Target, ClpX-type ZB domain-containing protein from Bacillota: MVCSCCGTKKGFLEIFYSVEGSREIKLCSDCQEVVEKLDRDVLGGEKELYDLHMIQLQKRAKNPSEAFLSWKTAHFPVE
Starting binder, a nanobody numbered sequentially along its chain: QVQLQESGGGLVQAGGSLRLSCAASGNSRALYIMGWYRQAPGKEREFVAAIAITGVTDYADSVKGRFTISRDNAKNTVYLQMNSLKPEDTAVYYCASGGIDYWGQGTQVTVSS

The two are predicted to dock like this:
Amino acid sequence: MVCSCCGTKKGFLEIFYSVEGSREIKLCSDCQEVVEKLDRDVLGGEKELYDLHMIQLQKRAKNPSEAFLSWKTAHFPVE
Amino acid sequence: QVQLQESGGGLVQAGGSLRLSCAASGNSRALYIMGWYRQAPGKEREFVAAIAITGVTDYADSVKGRFTISRDNAKNTVYLQMNSLKPEDTAVYYCASGGIDYWGQGTQVTVSS
């Protein structure tokens, strides 16, 4: 199975995580951790942490799927 | 729709400096985070630096202290000041925006020993 964010192919025994609002997107544990941090930043109103974690997500997104990119834009607001 | 145009690449001796520019146009939402990646022959593209519209930055460990990313929000232009260049910095440098949704065509940086 391939991570929808980083594009890394993982063995079929590795755990992949779904995201809110999409059944197509599967994330490896490392990419899911950054998404969880972003979700918490939004809930807490932590603008500087949000920017830092969004940059970290960008660093991980080496070969993202189109579904992931569309979901990211809709799920994580800018401004 | 985002257009990215890199400039400033070239040949430089080790220890030298270069300043890359990336002029961007398009959807302001896609310009929120802009950054630089690089790819050497036979290697995967790697993260170099990124900057948010708010000024928050991050760098790859291999370039910290030598490279500085900055942006001019009025011009939608991002800069990468590269100091103390090493032969291992030789690569094609790509500008990226919207996280990694849009990419420029790249500019070659060659550092000779």
């Amino acid at each position: 199975m391939v991570c929808s964010c980083c594009g890394t192919k993982k063995g079929f025994l590795e755990i992949f995580y779904s995201v809110e609002g999409s059944r197509e997107i599967k994330l490896c544990s490392d990419c899911q951790e950054v998404v969880e941090k972003l979700d918490r930043d939004v809930l807490g109103g932590e603008k500087e942490l949000y920017d830092l974690h969004m940059i970290q997500l960008q660093k991980r997104a080496k070969n993202p799927s189109e579904a992931f990119l569309s979901w990211k834009t809709a799920h994580f607001p800018v401004e | 729709q985002v257009q990215l145009q890199e400039s400033g690449g070239g040949l430089v001796q080790a220890g030298g400096s270069l300043r890359l520019s990336c002029a961007a146009s398009g959807n302001s939402r896609a310009l929120y985070i802009m950054g630089w990646y690089r790819q050497a022959p036979g290697k995967e593209r790697e993260f170099v630096a990124a900057i948010a519209i708010t000024g928050v930055t991050d760098y790859a460990d291999s370039v910290k202290g030598r490279f500085t990313i900055s942006r001019d929000n009025a011009k939608n232009t991002v800069y990468l000041q590269m100091n103390s260049l090493k032969p291992e910095d030789t690569a094609v440098y790509y500008c990226a925006s919207g996280g990694i949704d849009y990419w420029g065509q790249g500019t070659q940086v060659t550092v000779s020993s």

Every structure here is a model, and every effect on binding is a computed call based on how a structure prediction model rates the interface; nothing has been measured.

The first round tries Y32R in CDR1. The binder's Tyr32 hydrogen-bonds to the target's Asp51 and packs against Asp51 and Val78. Which direction does binding move with Y32R?

Prediction: Upward, by a large margin, so Y32R is carried forward. Arg32 keeps its packing on target Asp51 and forms a salt bridge with it, while the contact with Val78 goes. The likely gain is charge: a positive side chain now meets a negative one.

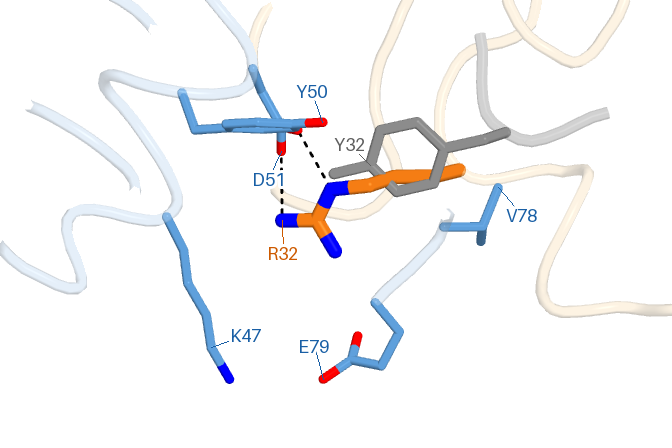
Close-up of Y32R, with the old side chain in gray, the new one in orange and target residues Lys47, Tyr50, Asp51, Val78 and Glu79 in blue. Throughout, dashed lines are the polar contacts of just the one model drawn; a bond that most other predictions lack is treated as absent in the text.

Next comes T54S in CDR2. The binder's Thr54 packs on the target's Glu48 and Asp51 and hydrogen-bonds to Asp51. Summarise the binding consequence of the T54S variant for the target.

Prediction: Essentially unaltered binding; Thr54 stays. Ser54 still hydrogen-bonds to target Asp51 but loses the packing. The two side chains are both small and carry the same hydroxyl group, which probably explains why so little changes.

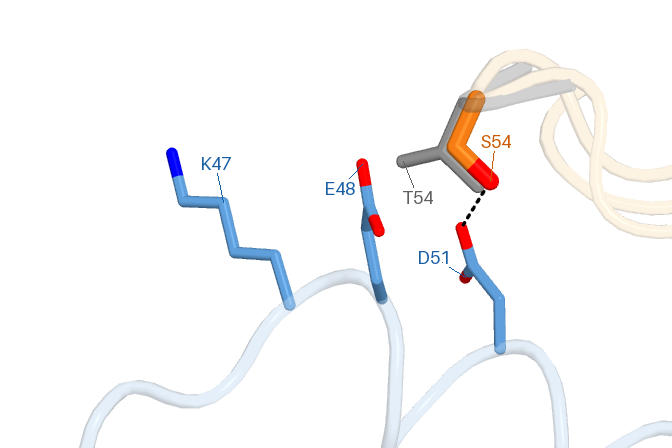
Close-up of T54S beside target residues Lys47, Glu48 and Asp51.

This round pairs two CDR2 mutations, A50W/D58G. In the best design so far, Ala50 packs on the target's Ile55, and Asp58 forms a salt bridge with the target's Lys59. True or false: A50W/D58G would boost the binder's affinity for the target.

Prediction: False; affinity goes down, and steeply. The model finds no placement it trusts, so there are no new contacts to read. Trp50 may be too large for the space alanine fills, and Gly58 has no charge to offer Lys59, but the pair cannot be separated here.

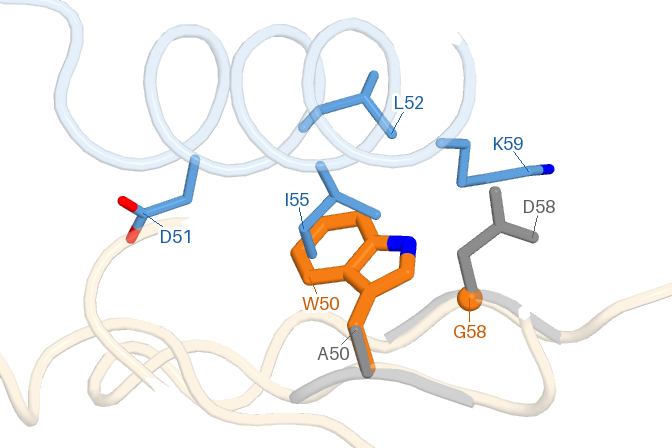
Close-up of A50W/D58G, laid onto the earlier design's pose, with target residues Asp51, Leu52, Ile55 and Lys59.

Attention turns to CDR3 with G99N/I100P. The binder's Gly99 only grazes the target's Gln58, while Ile100 packs on Leu69. Explain how G99N/I100P changes binding to the target.

Prediction: It boosts binding, and both mutations are carried forward. The binder shifts in its pose. Asn99 packs on target Met54 and Val78, its side chain hydrogen-bonds to the backbone of Phe76, and its own backbone hydrogen-bonds to Lys72. Pro100 packs on Gln58. The polar side chain that glycine lacked probably helps, though the share owed to each mutation is unknown.

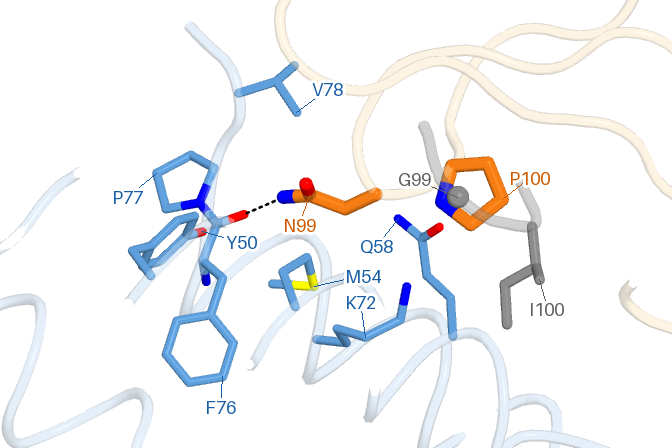
Close-up of G99N/I100P with target residues Tyr50, Met54, Gln58, Lys72, Phe76, Pro77 and Val78.

The next round changes two alanines in CDR2, A50S/A52R. Ala50 packs on the target's Ile55 and Ala52 on its Asp51. Tell me whether A50S/A52R affects how the binder binds the target.

Prediction: It seems to: binding weakens greatly. Again the modelled pose is too uncertain to give contacts. Arg52 could in principle attract Asp51, so charge alone does not account for the drop; its size may be the problem, but Ser50 changes at the same time.

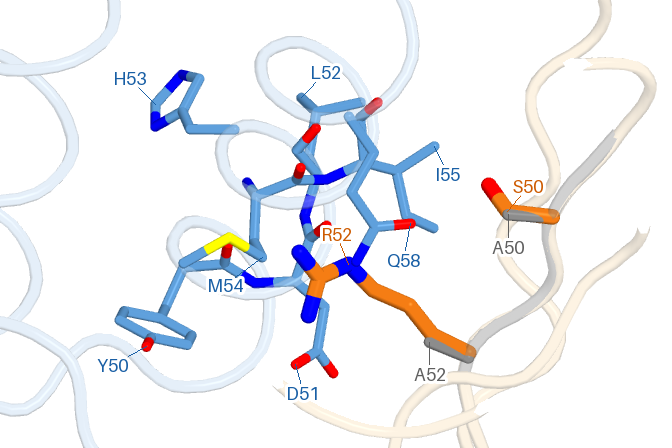
Close-up of A50S/A52R, laid onto the earlier design's pose, with target residues Tyr50, Asp51, Leu52, His53, Met54, Ile55 and Gln58.

R29P alters the CDR1 edge of the binder, where Arg29 lightly touches the target's Val78 and Glu79. Evaluate the effect of R29P on the affinity of the binder for the target.

Prediction: No discernible effect on affinity, and Arg29 is kept. Pro29 packs on target Glu79. Since the arginine was making only slight contact in this pose, little was probably at stake.

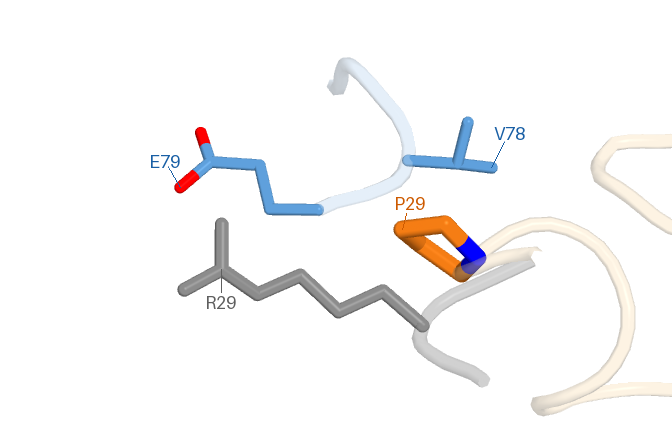
Close-up of R29P with target residues Val78 and Glu79.

R32Y/N99D returns position 32 to tyrosine and makes position 99 acidic. Arg32 packs on the target's Lys47 and Asp51 and has a salt bridge with Asp51; Asn99 packs on Met54 and Val78 and hydrogen-bonds to Lys72 and Phe76. Which direction does binding move with R32Y/N99D?

Prediction: Downward. The pose shifts again. Tyr32 hydrogen-bonds to target Lys47 and Asp51, and Asp99 gains a salt bridge with Lys72 but loses the bond to the Phe76 backbone. Elsewhere, Asp61 of the binder loses its salt bridge with target Lys59. One new charge pair evidently does not make up for the whole change, and neither mutation can be blamed alone.

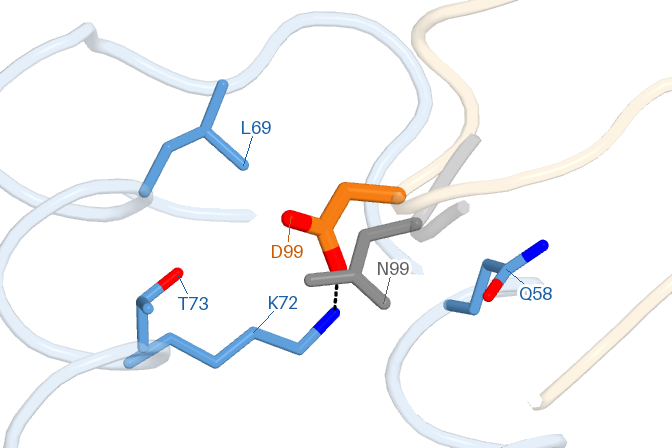
Close-up of N99D, with the old binder laid onto the new pose and target residues Gln58, Leu69, Lys72 and Thr73.

Three mutations arrive together in R32N/V56I/T57S. Arg32 still pairs with the target's Asp51 and packs on Lys47, Val56 packs on Glu48 and Leu52, and Thr57 has no steady contact. Summarise the binding consequence of the R32N/V56I/T57S variant for the target.

Prediction: Enhanced binding; all three are carried forward. Asn32 swaps the salt bridge for a hydrogen bond to target Asp51, Ile56 keeps valine's contacts, and Ser57 still touches nothing steadily. A larger greasy side chain near Leu52 may help, but the round does not isolate it.

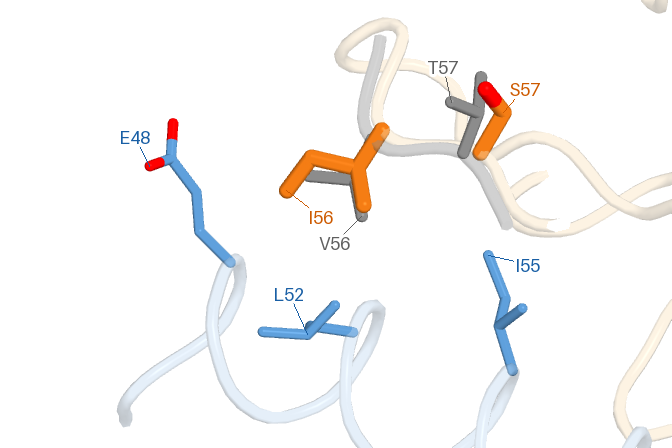
Close-up of V56I/T57S with target residues Glu48, Leu52 and Ile55.

I53R places a charge at a CDR2 position where the binder's Ile53 has no steady target contact. True or false: I53R would boost the binder's affinity for the target.

Prediction: False; affinity stays about level, and Ile53 remains. Arg53 finds no steady partner either, although Ile33 of the binder stops packing on target Asp51. A side chain that does not reach the target probably has little to win or lose.

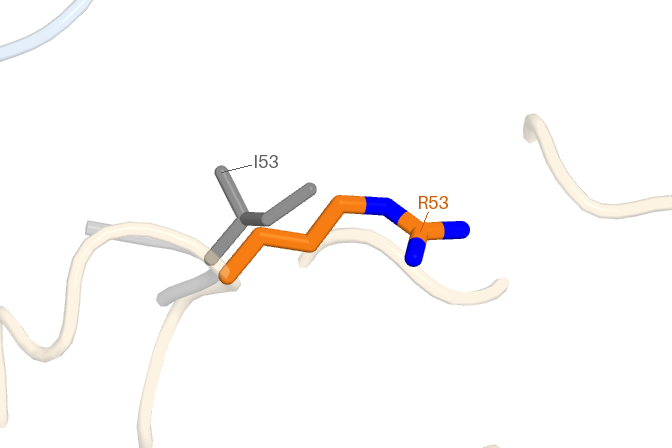
Close-up of I53R, where no target residue is close enough to be drawn.

D58R/Y102H comes next. Asp58 holds its salt bridge with the target's Lys59, and Tyr102 in CDR3 just grazes Glu79. Explain how D58R/Y102H changes binding to the target.

Prediction: It erodes binding severely, and the model offers no dependable pose. Arg58 would set a positive charge against the positive Lys59, a likely source of trouble, though Y102H may contribute.

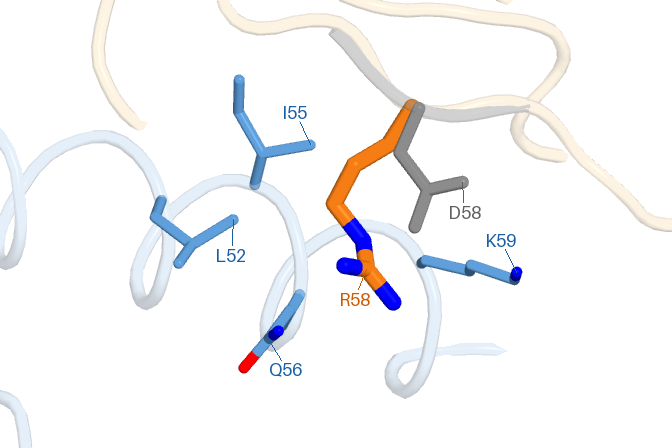
Close-up of D58R, laid onto the earlier design's pose, with target residues Leu52, Ile55, Gln56 and Lys59.

A50K tests position 50 by itself. The binder's Ala50 packs on the target's Ile55. Tell me whether A50K affects how the binder binds the target.

Prediction: It seems to: binding weakens drastically, with no reliable placement. Here the loss belongs to one mutation. A long, charged lysine is probably a poor substitute for a small, apolar alanine beside Ile55.

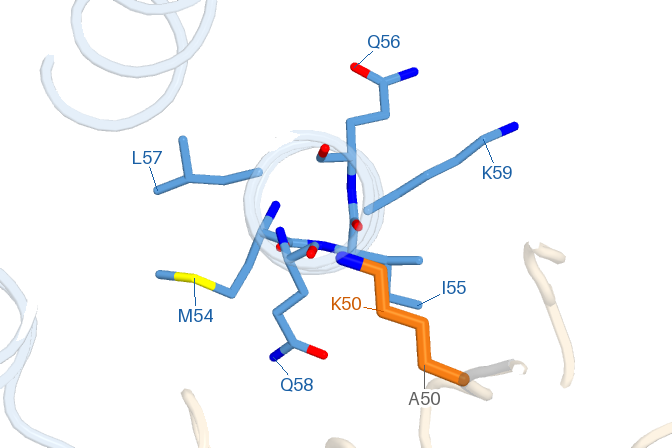
Close-up of A50K, laid onto the earlier design's pose, with target residues Met54, Ile55, Gln56, Leu57, Gln58 and Lys59.

In Y59H/P100Q, the binder's Tyr59 gives the target's Lys59 a hydrogen-bonding partner through its backbone, and Pro100 packs on Gln58. Evaluate the effect of Y59H/P100Q on the affinity of the binder for the target.

Prediction: Affinity decreases. His59 keeps the backbone hydrogen bond, while Gln100 makes only faint contact with target Gln58 and Lys72. The backbone hydrogen bond from binder Gly98 to Gln58 also disappears. The weaker CDR3 contact fits the decline, but two mutations share it.

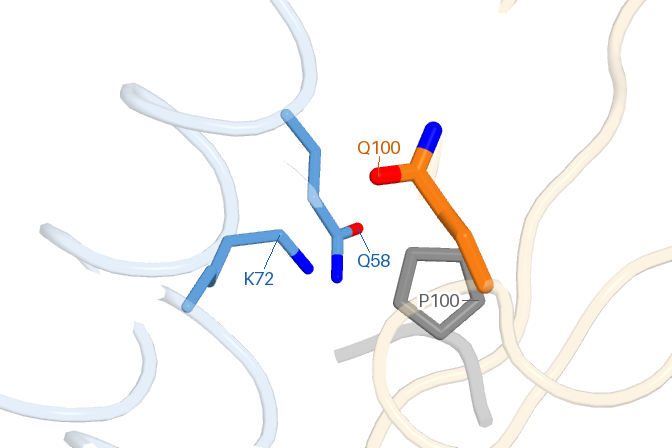
Close-up of P100Q with target residues Gln58 and Lys72.

A30S/P100G trims the contacts of two loops. Ala30 in CDR1 packs on the target's Val78, and Pro100 packs on Gln58. Which direction does binding move with A30S/P100G?

Prediction: Downward. Ser30 and Gly100 each keep only a light touch on those target residues, and Gly98 again loses its backbone hydrogen bond to Gln58. Less side chain at position 100 probably means less packing, though A30S may add to the loss.

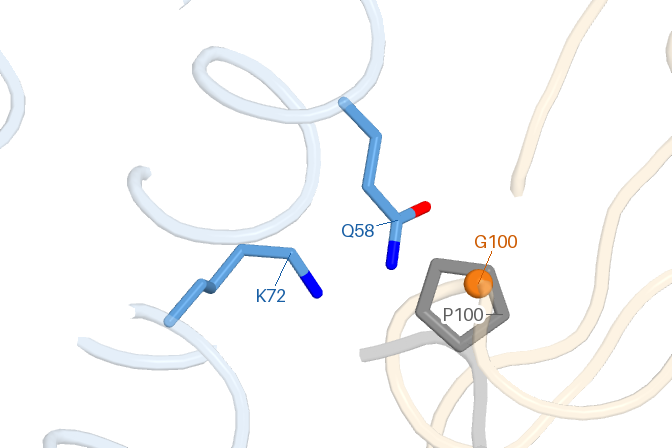
Close-up of P100G with target residues Gln58 and Lys72.

I33A shortens a CDR1 side chain. The binder's Ile33 packs on the target's Asp51, Met54 and Ile55. Summarise the binding consequence of the I33A variant for the target.

Prediction: Much reduced binding, with the modelled pose no longer dependable. As the only mutation, I33A accounts for the loss. Alanine is probably too small to fill the apolar space that isoleucine occupies beside Met54 and Ile55.

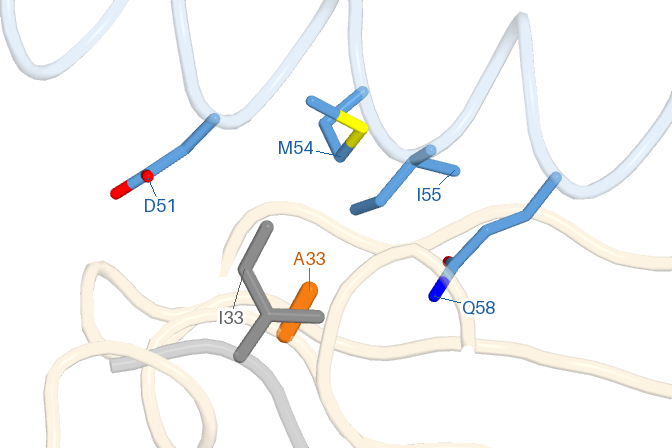
Close-up of I33A with target residues Asp51, Met54, Ile55 and Gln58.

R29Q/A30G/A50V spans two loops. Arg29 and Ala30 pack on the target's Val78, and Ala50 packs on Ile55. True or false: R29Q/A30G/A50V would boost the binder's affinity for the target.

Prediction: False; affinity goes down sharply, and no contacts can be read with confidence. Val50 is apolar like alanine, so if it is at fault, its extra bulk is the likelier reason. The other two mutations leave that unproven.

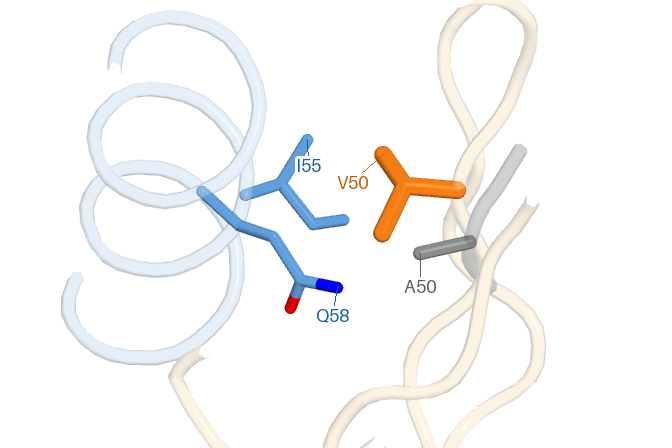
Close-up of A50V with target residues Ile55 and Gln58.

S28H sits at the rim, where the binder's Ser28 barely reaches the target's Glu79. Explain how S28H changes binding to the target.

Prediction: It leaves binding much as it is, so Ser28 stays. His28 skims target Val78 instead, and Asn32 loses its hydrogen bond to Asp51. Neither change seems to weigh much in the computed result.

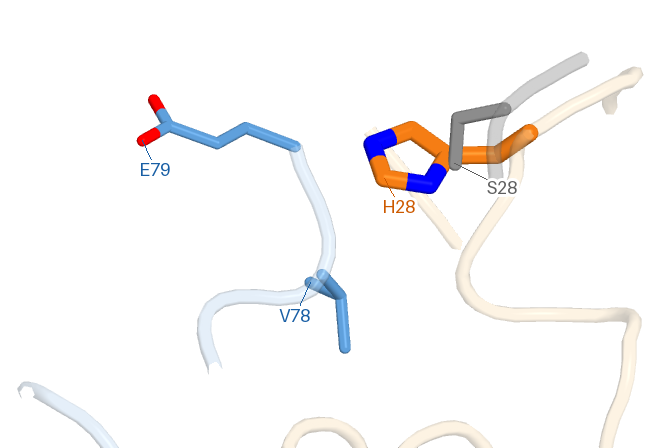
Close-up of S28H with target residues Val78 and Glu79.

I56Y revisits CDR2, where the binder's Ile56 packs on the target's Glu48 and Leu52. Tell me whether I56Y affects how the binder binds the target.

Prediction: It seems to: binding improves, and I56Y is carried forward. Tyr56 packs on target Leu52 and Ile55, and the binder's Asp58 now also packs on Lys59. Asn32 loses its hydrogen bond to Asp51 and Ala52 its packing there. The larger, aromatic side chain probably covers the apolar patch better.

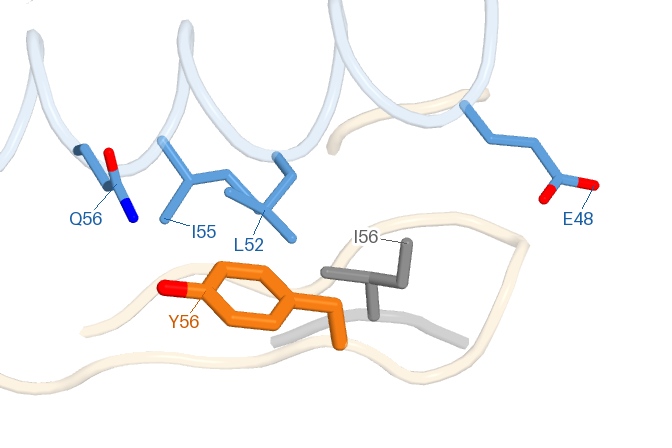
Close-up of I56Y with target residues Glu48, Leu52, Ile55 and Gln56.

D58W/N99L replaces two polar residues with apolar ones. Asp58 packs on the target's Lys59 and forms a salt bridge with it; Asn99 packs on Met54 and hydrogen-bonds to Lys72 and the Phe76 backbone. Evaluate the effect of D58W/N99L on the affinity of the binder for the target.

Prediction: Affinity decreases heavily, and the pose cannot be trusted. Trp58 cannot pair its charge with Lys59, and Leu99 has no polar side chain for Phe76's backbone. Either loss could matter; the round does not say which dominates.

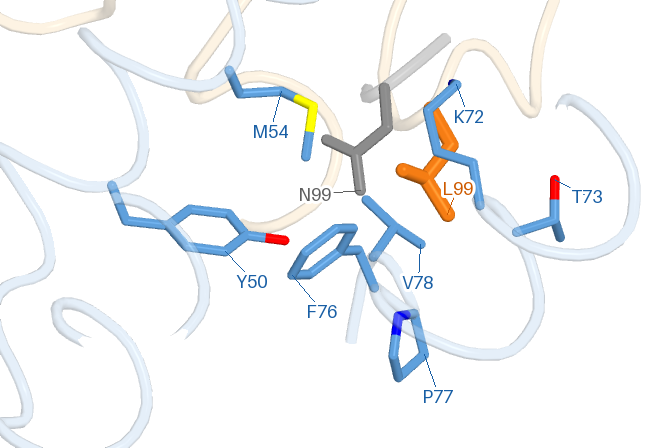
Close-up of N99L, laid onto the earlier design's pose, with target residues Tyr50, Met54, Lys72, Thr73, Phe76, Pro77 and Val78.

P100Q is now tried alone. The binder's Pro100 packs on the target's Gln58. Which direction does binding move with P100Q?

Prediction: Downward. Yet Gln100 still packs on target Gln58 and adds a hydrogen bond to Lys72, while binder Tyr37 gains one to Gln58. The contacts do not explain the loss, but it does belong to this single mutation.

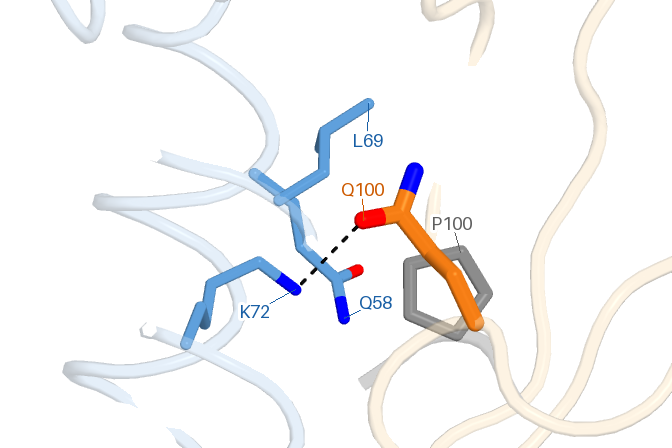
Close-up of P100Q with target residues Gln58, Leu69 and Lys72.

The best design overall is therefore the one reached with I56Y. Relative to the start it carries Y32N/V56Y/T57S/G99N/I100P, and its predicted binding is far better.

Final binder: QVQLQESGGGLVQAGGSLRLSCAASGNSRALNIMGWYRQAPGKEREFVAAIAITGYSDYADSVKGRFTISRDNAKNTVYLQMNSLKPEDTAVYYCASGNPDYWGQGTQVTVSS

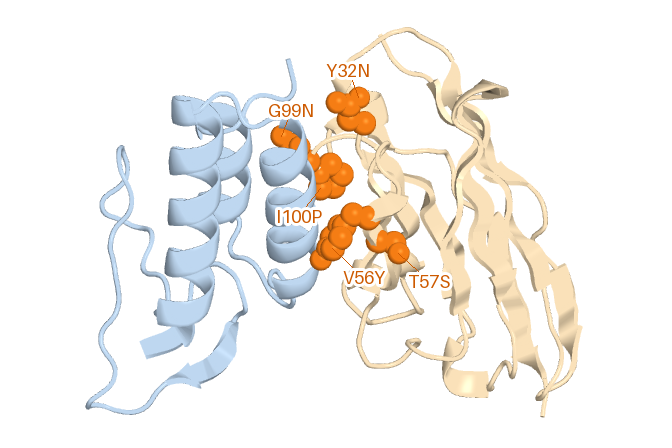
The whole final complex, with the target in pale blue, the binder in pale orange and the side chains that differ from the start as orange spheres.

For this target, the predictions favor a binder with a compact apolar center and polar contacts around it. Position 33 wants a bulky apolar side chain against target Met54 and Ile55; alanine alone is far too little. Position 50 wants to stay alanine: lysine fails by itself, and tryptophan, serine and valine all appear in failing combinations. Position 56 rewards size, with tyrosine over Ile55 and Leu52 the best choice tried.

Around that center, position 58 appears to want a negative charge facing target Lys59, since glycine, arginine and tryptophan each accompany a large loss, though always with another mutation. Position 99 seems to suit asparagine, which reaches the Phe76 backbone; aspartate and leucine both come with losses, again in company. Proline is the best residue tried at position 100, and the glutamine swap hurts even alone.

Position 32 is less settled. Arginine clearly beats tyrosine at first, yet asparagine sits in the best design, so a salt bridge to Asp51 from there looks helpful but not essential. Positions 28, 29, 53 and 54 tolerate the single changes tried, making them poor places to expect large gains. Above all, avoid bulk or charge at position 50, lost volume at 33, and a positive charge facing Lys59.